The target is a ubiquitin-conjugating enzyme from Hamiltosporidium.

Target sequence: MEKGVSDKDMLEGVISNDKDMLEGDMLEGVSLQRLQKEIKTLIEDPLENIRLVEFKDIRNLKLEITGSSGTLYEDEKYILSVKIPESYPIDSPEVIFSNTVPLNEHVYSNGHICLSILYDQWSPALTIKSVCLSIISLLSSARAKKKPANDKLYCRISQNRSPKSFKWEYESN

Starting binder sequence: SNLSPEQKNQIVKTYYYSVLEIIYNKLQKAHKDGDKKLDRQIRKDGVKALESILANYGQYMDDKLRKDAREAIEDLQ

Predicted structure:
């Protein structure tokens, strides 16, 4: 009887748990406000090569990118499917080419993109717009239109999996 | 037995894709290193592994899964 958990210890445990939950809710609110601001900017101040063309909800976007002048992708238009986690911008968005996929050494035929800022080099300072610009830059740097090594095998193993679930290895060059 | 055909197919499917992922990861490292001799050896070993899956477990695989495995073998060759 005398060795029971003290009321103080129980109360401190409850208070600590409530604080952690409140802090989680604050992070979700900041994530949502950040995302809302980014979407507003995409609509009201669009860049020439980036256009928001569809969203079913604020966390599922489709963005059209246009290849830059003087590159292999000049005037070519591609749709990115952007899925944004609740933890954004702590965690990166899932960004995949949908429908028509560009032929590129860093883009698999299922639309998955080998670009480090989407995965292990993500930073909360990056935005959806800066991601789109990085993808346009990736396409612009290509010297030839060809598929990645082992494209078919990757597409087989990645069926119904997010590209974020893979440990990506980037080519040296 | 206690396992349905669908359950047996799913077990083999999981194993098959795990083997494919191992082959893929080895191929990607060989490619990064520019090691063409290792690349060829990995492909040969991968074909043997996939052929073993078909030989030993093909009776539990549905038509779609067997087709996928045969195409993977072709892609490795």
């Amino acid at each position: 009887m005398e060795k029971g958990v003290s009321d103080k210890d129980m109360l401190e445990g409850v208070i600590s748990n409530d604080k952690d939950m409140l802090e989680g809710d604050m992070l979700e609110g900041v994530s949502l406000q950040r995302l809302q601001k980014e979407i507003k900017t995409l609509i009201e101040d669009p860049l020439e090569n980036i256009r928001l063309v569809e969203f079913k909800d604020i966390r599922n976007l489709k963005l059209e990118i246009t290849g830059s002048s003087g590159t292999l992708y000049e005037d070519e238009k591609y749709i990115l499917s952007v899925k944004i986690p609740e933890s954004y911008p702590i965690d990166s968005p899932e960004v995949i080419f949908s429908n028509t996929v560009p032929l590129n050494e860093h883009v698999y035929s299922n639309g998955h993109i080998c670009l480090s800022i989407l995965y292990d080099q993500w930073s909360p300072a990056l935005t959806i717009k800066s991601v789109c610009l990085s993808i346009i830059s990736l396409l612009s740097s290509a010297r030839a239109k060809k598929k990645p090594a082992n494209d078919k095998l990757y597409c087989r193993i990645s069926q119904n999996r997010s590209p974020k679930s893979f440990k990506w290895e980037y080519e040296s060059n | 037995s206690n396992l349905s055909p669908e359950q047996k197919n799913q077990i083999v499917k999981t194993y098959y894709y795990s083997v494919l992922e191992i082959i893929y990861n080895k191929l990607q490292k060989a490619h990064k290193d520019g090691d063409k001799k290792l690349d060829r050896q990995i492909r040969k070993d991968g074909v043997k592994a996939l052929e073993s899956i078909l030989a030993n477990y093909g009776q539990y695989m549905d038509d779609k899964l067997r087709k996928d495995a045969r195409e993977a073998i072709e892609d490795l060759q």

All structures and effects on binding described here come from computational prediction, not from laboratory measurement.

The first candidate changes the binder's leucine 20 to arginine, tyrosine 24 to phenylalanine and leucine 76 to isoleucine; predicted binding drops sharply against the reference, the best design so far and initially the starting binder. In the reference, Leu20 and Tyr24 project from the first helix onto the target's Leu153 and Ile157, and Tyr24 hydrogen-bonds to the target's Tyr108. Leu76, in the third helix, only grazes the target. The candidate cannot be placed reliably, so its contacts are unknown. A charge on a nonpolar patch and a missing hydroxyl are both plausible liabilities.

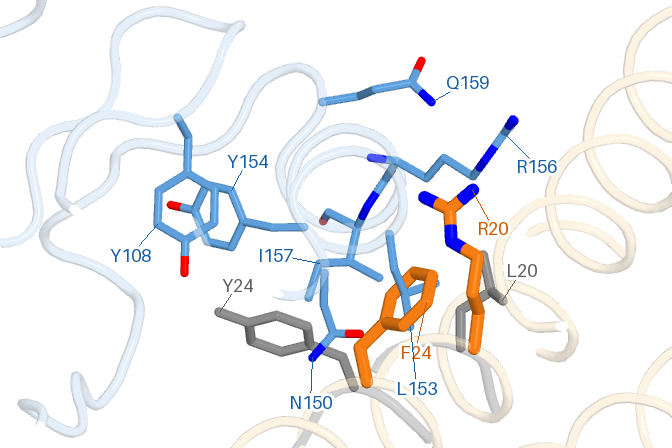
Tyrosine 24 to phenylalanine and leucine 20 to arginine, overlaid on the reference pose near the target's Tyr108, Leu153 and Ile157, with old side chains gray, new ones orange and target residues blue. Each close-up shows one of several predicted models, with close polar atoms joined by dashes; only those that persist from model to model count as bonds in the text.

The binder with glutamate 21 changed to aspartate should bind much less avidly than the reference. Glu21, in the first helix, rests against the target's Ile157 and forms a salt bridge with its Arg161. Aspartate keeps the charge but is one methylene shorter, which may compromise either contact. No dependable pose emerges to show which.

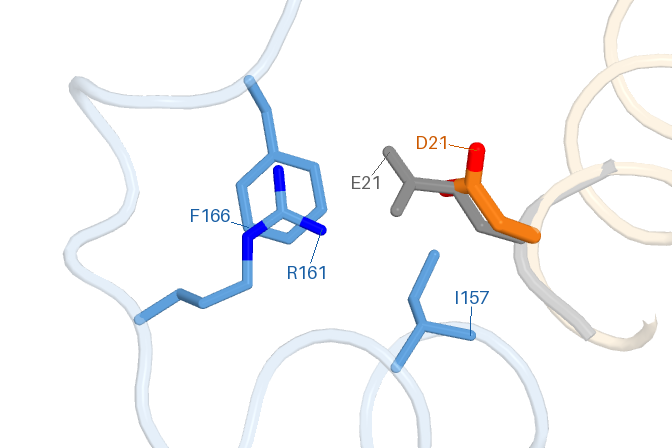
Glutamate 21 to aspartate, beside the target's Ile157, Arg161 and Phe166.

Changing leucine 20 to phenylalanine, glutamate 21 to phenylalanine and glutamine 28 to arginine probably impairs binding severely. The rings may crowd the surface around the target's Ile157, and the substitutions remove both the charge that pairs with Arg161 and the amide that hydrogen-bonds to the target's Asn150. With the complex unresolved, these explanations remain conjecture.

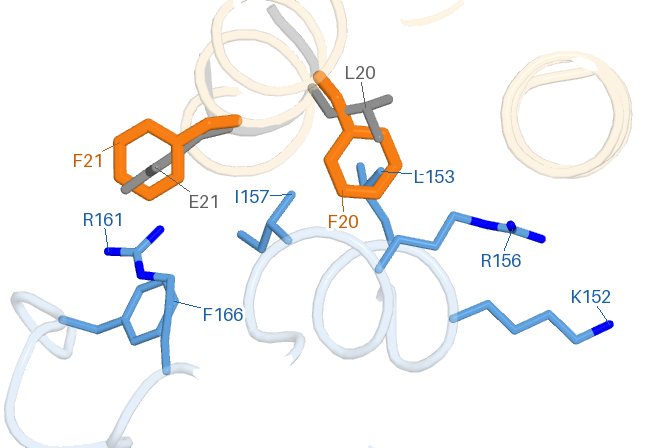
Glutamate 21 and leucine 20 to phenylalanine, overlaid on the reference pose near the target's Leu153, Ile157 and Arg161.

With glutamate 21 changed to lysine, arginine 43 to glutamate and glutamate 71 to asparagine, the binder's hold is expected to loosen greatly. Each helix has a polar contact at stake: in the reference, Glu21 pairs with the target's Arg161, Arg43 hydrogen-bonds to Asn150, and Glu71 pairs with Arg156. Lysine could be repelled by Arg161, and neutral asparagine cannot form a salt bridge, though the model offers no trustworthy arrangement to inspect.

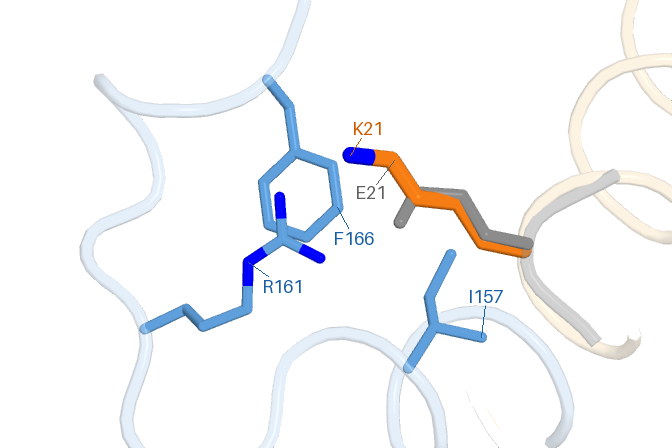
Glutamate 21 to lysine, overlaid on the reference pose near the target's Ile157, Arg161 and Phe166.

The next candidate changes tyrosine 24 to glutamate, histidine 31 to tyrosine and lysine 32 to tyrosine; binding falls steeply, according to the model. A carboxylate seems a poor replacement for a ring that lies against the target's Leu153, Tyr154 and Ile157. Farther along the first helix, His31 normally hydrogen-bonds to the target's Glu171 and Lys32 pairs with its Glu169. The binding mode is uncertain, and the effects cannot be separated.

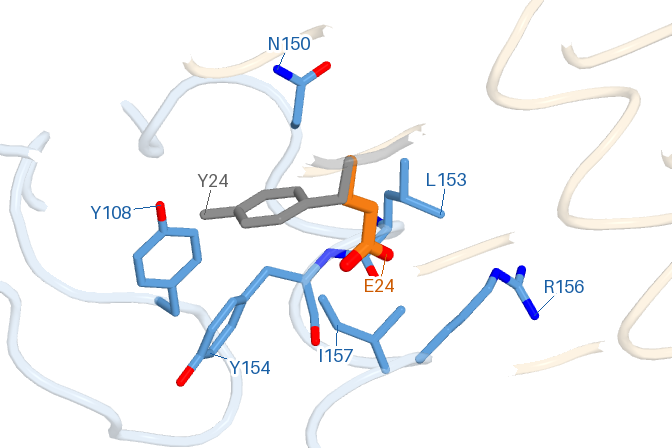
Tyrosine 24 to glutamate, overlaid on the reference pose near the target's Tyr108, Leu153, Tyr154 and Ile157.

A binder with leucine 20 changed to phenylalanine, glutamate 21 to leucine and aspartate 75 to valine is predicted to bind far less avidly than the reference. Asp75, in the third helix, ordinarily touches the target's Lys152 and pairs with Arg156. Removing it together with Glu21 leaves less negative charge to meet a basic surface, while Phe20 adds bulk. Again, no credible pose is available to test this reading.

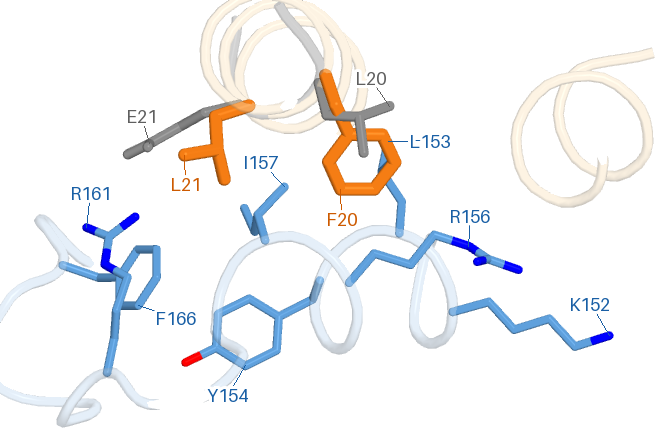
Glutamate 21 to leucine and leucine 20 to phenylalanine, overlaid on the reference pose near the target's Leu153, Ile157 and Arg161.

Substituting glutamate 21 to proline probably weakens binding drastically. Proline cannot form the salt bridge to the target's Arg161, and it lacks the backbone hydrogen that a helix needs for regular hydrogen bonding. Distortion of the first helix is a reasonable inference, although the model cannot settle on a complex.

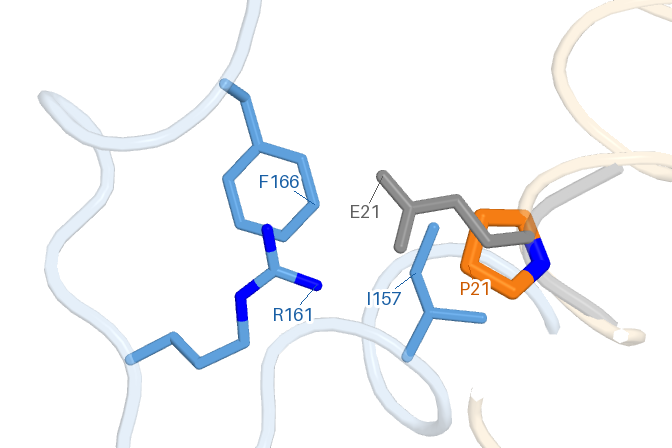
Glutamate 21 to proline, overlaid on the reference pose near the target's Ile157, Arg161 and Phe166.

With lysine 32 changed to isoleucine and alanine 72 to threonine, the binder's hold should tighten. Ile32 trades the salt bridge to the target's Glu169 for packing against Tyr170 in the same loop. In the third helix, Thr72 hydrogen-bonds to the target's Arg156, which alanine only brushes. These gains appear to outweigh lost contacts between Leu20 and Arg156 and between Asp75 and Lys152. Both substitutions enter the reference, with the credit undivided.

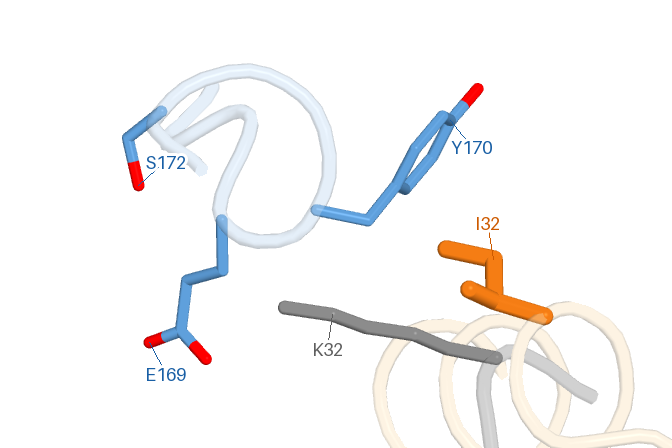
Lysine 32 to isoleucine, beside the target's Glu169, Tyr170 and Ser172.

The following candidate changes threonine 72 to serine; predicted binding holds about steady. Serine loses the hydrogen bond to the target's Arg156 and makes only glancing contact there and at Leu153, while the binder's Asp75 regains contact with Lys152. The hydrogen bond therefore seems dispensable, or readily compensated. The reference keeps threonine.

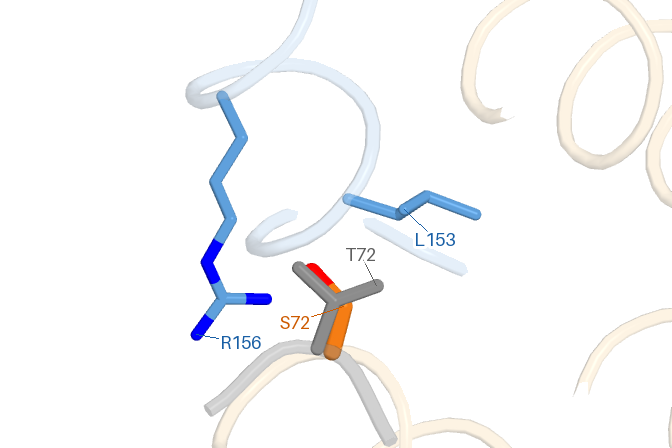
Threonine 72 to serine, beside the target's Leu153 and Arg156.

The binder with tyrosine 24 changed to tryptophan should bind more avidly than the reference. The larger ring gives up the hydrogen bond to the target's Tyr108 and contact with Asn150, but retains Leu153, Tyr154 and Ile157 and reaches Phe166 and Trp168. The binder's Gln28 also leaves Asn150, settling against Trp168 and hydrogen-bonding to the backbone of Lys167 and Glu169. Tryptophan apparently suits this site because it spans the nonpolar surfaces of both the target's helix and the adjoining loop. It is carried forward.

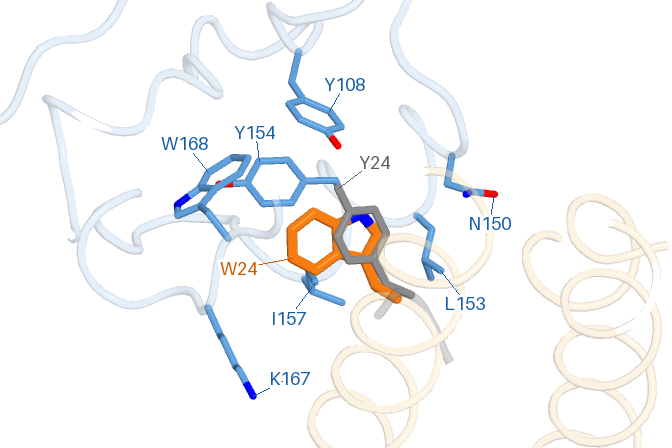
Tyrosine 24 to tryptophan, among the target's Tyr108, Leu153, Tyr154, Ile157 and Trp168.

Changing aspartate 75 to glutamate probably makes little difference to binding. The longer side chain preserves the salt bridge to the target's Arg156 and reaches Lys152, and the binder's Asp68 adds packing against Arg156. Either acid seems adequate opposite these flexible basic side chains, and Asp75 stays.

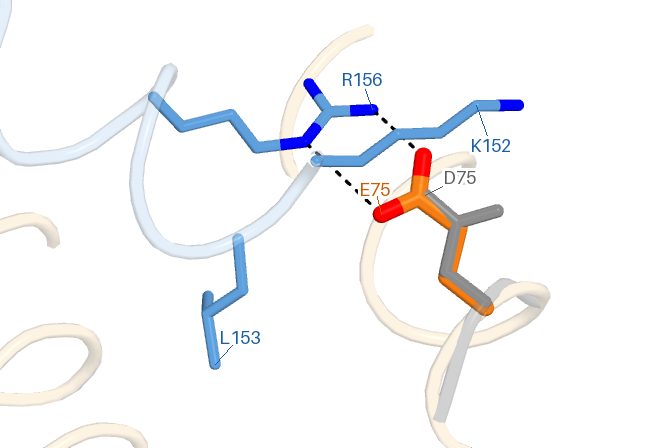
Aspartate 75 to glutamate, beside the target's Lys152, Leu153 and Arg156.

With glutamate 21 changed to aspartate, now alongside Trp24, the binder's hold is predicted to loosen. This time the contacts can be compared: aspartate keeps the salt bridge to the target's Arg161 but loses glutamate's packing against Ile157 and Phe166. That suggests the hydrocarbon part of the side chain matters, and that charge alone is insufficient.

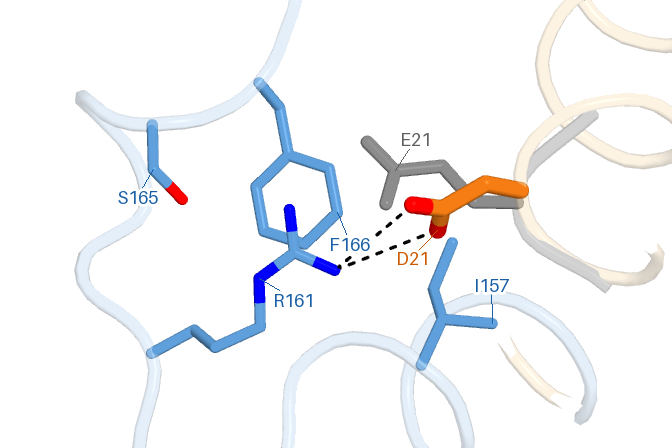
Glutamate 21 to aspartate, beside the target's Ile157, Arg161, Ser165 and Phe166.

Another candidate changes tyrosine 17 to leucine, leucine 27 to asparagine and aspartate 75 to glutamate; binding declines in the model. Leu17 scarcely reaches the target's Arg156 and Ile157, which the tyrosine covers. Asn27 replaces packing on the target's Asn150 with a hydrogen bond, while the binder's Arg43 loses its own bond to that residue. Gln28 and His31 also lose packing, and gains at Leu20, Ile23 and Trp24 evidently do not compensate. Since Glu75 is neutral alone and keeps its salt bridge here, the first-helix substitutions are the likelier cause.

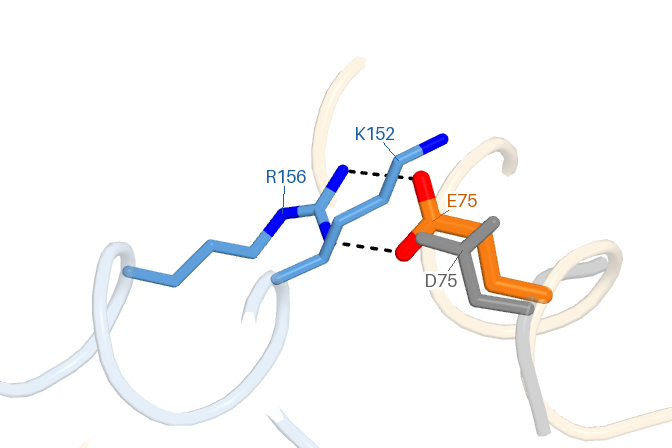
Aspartate 75 to glutamate, beside the target's Lys152 and Arg156.

The binder with glutamine 28 changed to tyrosine is expected to bind much less avidly than the reference. The ring still lies against the target's Trp168 and Glu169 and reaches Cys114, and the hydrogen bond to the Glu169 backbone survives, but that to Lys167 disappears. Glutamine's slender amide, both donor and acceptor, may fit this stretch of backbone better. The contacts do not fully explain so large a loss.

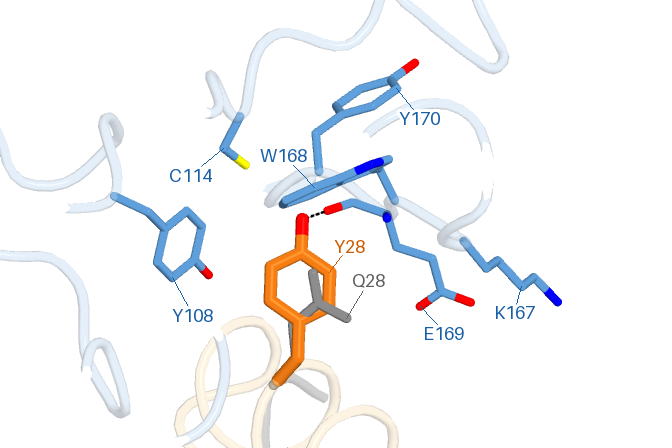
Glutamine 28 to tyrosine, near the target's Cys114, Lys167, Trp168 and Glu169.

Changing asparagine 25 to tryptophan and threonine 72 to glutamine probably leaves binding much as it is. Where Asn25 only skims the target's Lys167, tryptophan packs against it and hydrogen-bonds to Glu169. Gln72 keeps a hydrogen bond to Arg156 and adds packing, and the binder's Asp75 gains a salt bridge to Lys152. However, Gln28 loses its bond to the Lys167 backbone, which may offset these additions. The reference is unchanged.

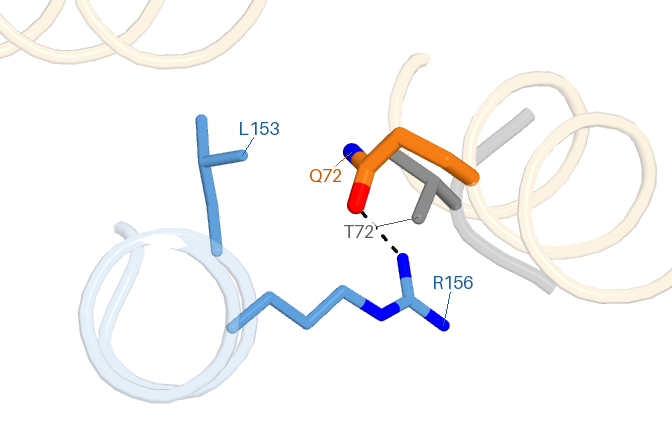
Threonine 72 to glutamine, beside the target's Leu153 and Arg156.

With leucine 27 changed to phenylalanine, glutamine 28 to histidine and glutamate 71 to isoleucine, the binder's hold should loosen greatly. Rings replace the side chains that fit against the target's Asn150 and the backbone of Lys167 and Glu169, and isoleucine cannot pair with Arg156. Any of these could contribute, but the predicted placement is too doubtful to say.

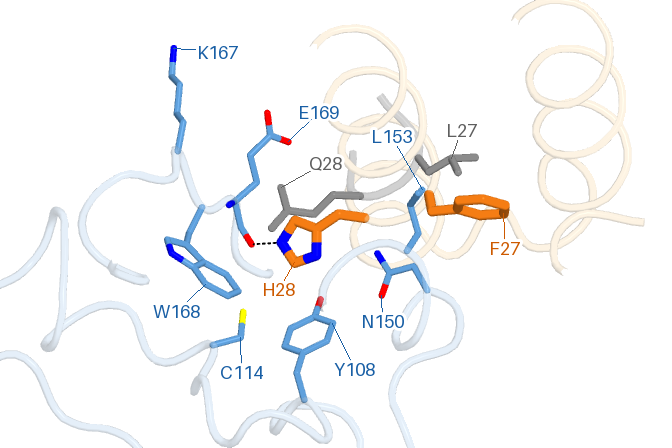
Glutamine 28 to histidine and leucine 27 to phenylalanine, overlaid on the reference pose near the target's Asn150, Lys167, Trp168 and Glu169.

A further candidate changes tryptophan 24 to phenylalanine and isoleucine 32 to lysine; modelled binding drops. Phe24 keeps the target's Leu153, Tyr154 and Ile157 and touches Asn150, but falls short of Phe166 and Trp168, and Gln28 loses its bond to the Lys167 backbone. Lys32 restores the salt bridge to Glu169 and still touches Tyr170, yet lacks isoleucine's broader packing from Glu169 to Glu171. The result is consistent with a preference for the larger ring, though lysine may share responsibility.

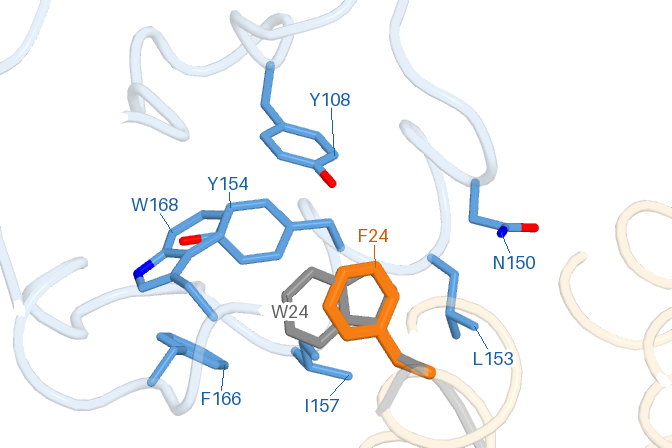
Tryptophan 24 to phenylalanine, among the target's Leu153, Tyr154, Ile157, Phe166 and Trp168.

The binder with leucine 20 changed to methionine, glutamate 21 to threonine and aspartate 68 to glutamate should bind more avidly than the reference. Met20 keeps the packing on the target's Leu153 and Ile157, and the binder's Ile23 now meets Leu153 too. Thr21 retains Ile157 while giving up Phe166 and the salt bridge to Arg161. In the third helix, Glu68 lies against Arg156 in place of aspartate's salt bridge. A better nonpolar fit may outweigh the lost charge pairs, but the contacts do not establish this or single out a substitution. All three are kept.

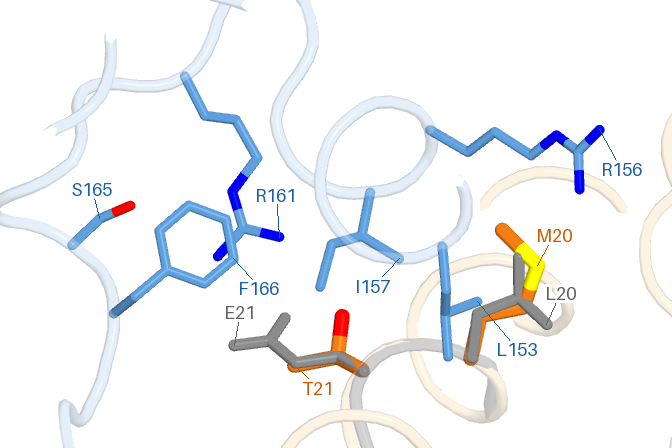
Glutamate 21 to threonine and leucine 20 to methionine, near the target's Leu153, Ile157, Arg161 and Phe166.

This candidate is the best overall, with a confidently modelled interface and predicted binding far stronger than that of the starting binder. It differs from the start by Met20, Thr21, Trp24, Ile32, Glu68 and Thr72.

Final binder sequence: SNLSPEQKNQIVKTYYYSVMTIIWNKLQKAHIDGDKKLDRQIRKDGVKALESILANYGQYMDDKLRKEARETIEDLQ

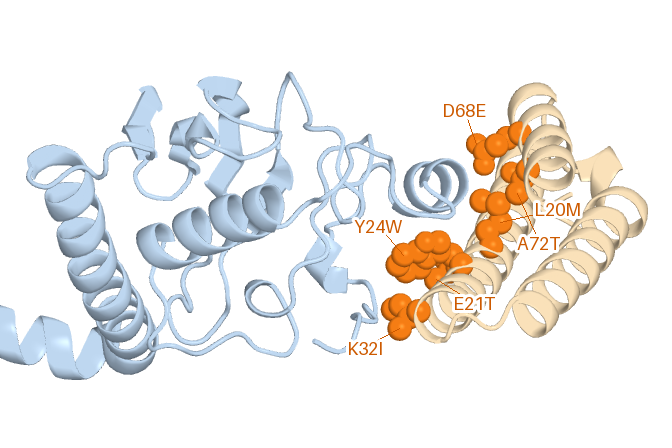
The final complex, with the target pale blue, the binder pale orange and the side chains that differ from the start as orange spheres.

For this target, the predictions favor a binder helix that covers Leu153, Tyr154 and Ile157 and extends to Phe166 and Trp168. Tryptophan at binder position 24 is the best-supported choice, flanked by aliphatic side chains at 20, 23 and 27 and by Tyr17, which rests on Ile157 and hydrogen-bonds to the target's Gln159. Position 21 appears to need packing against Ile157, as glutamate or threonine provides, more than a salt bridge. Along the target's loop, the predictions favor glutamine at 28 for backbone hydrogen bonds and, less certainly, isoleucine at 32 against Tyr170. The binder's His31 and Arg43 complete this region by meeting Ala149 and Asn150.

On the third helix, the favored designs surround the target's Arg156 with acidic side chains at 68, 71 and 75. Either acid serves at 75, and position 72 tolerates several polar residues.

The clearest substitutions to avoid are aspartate or proline at 21 and tyrosine at 28. Arginine or phenylalanine at 20, a smaller or charged residue at 24, and loss of the acids at 71 or 75 are also suspect, though they are tested only in combinations. Additional contacts do not by themselves improve predicted binding; what seems to matter is close nonpolar packing that leaves the hydrogen bonds to the target's backbone intact.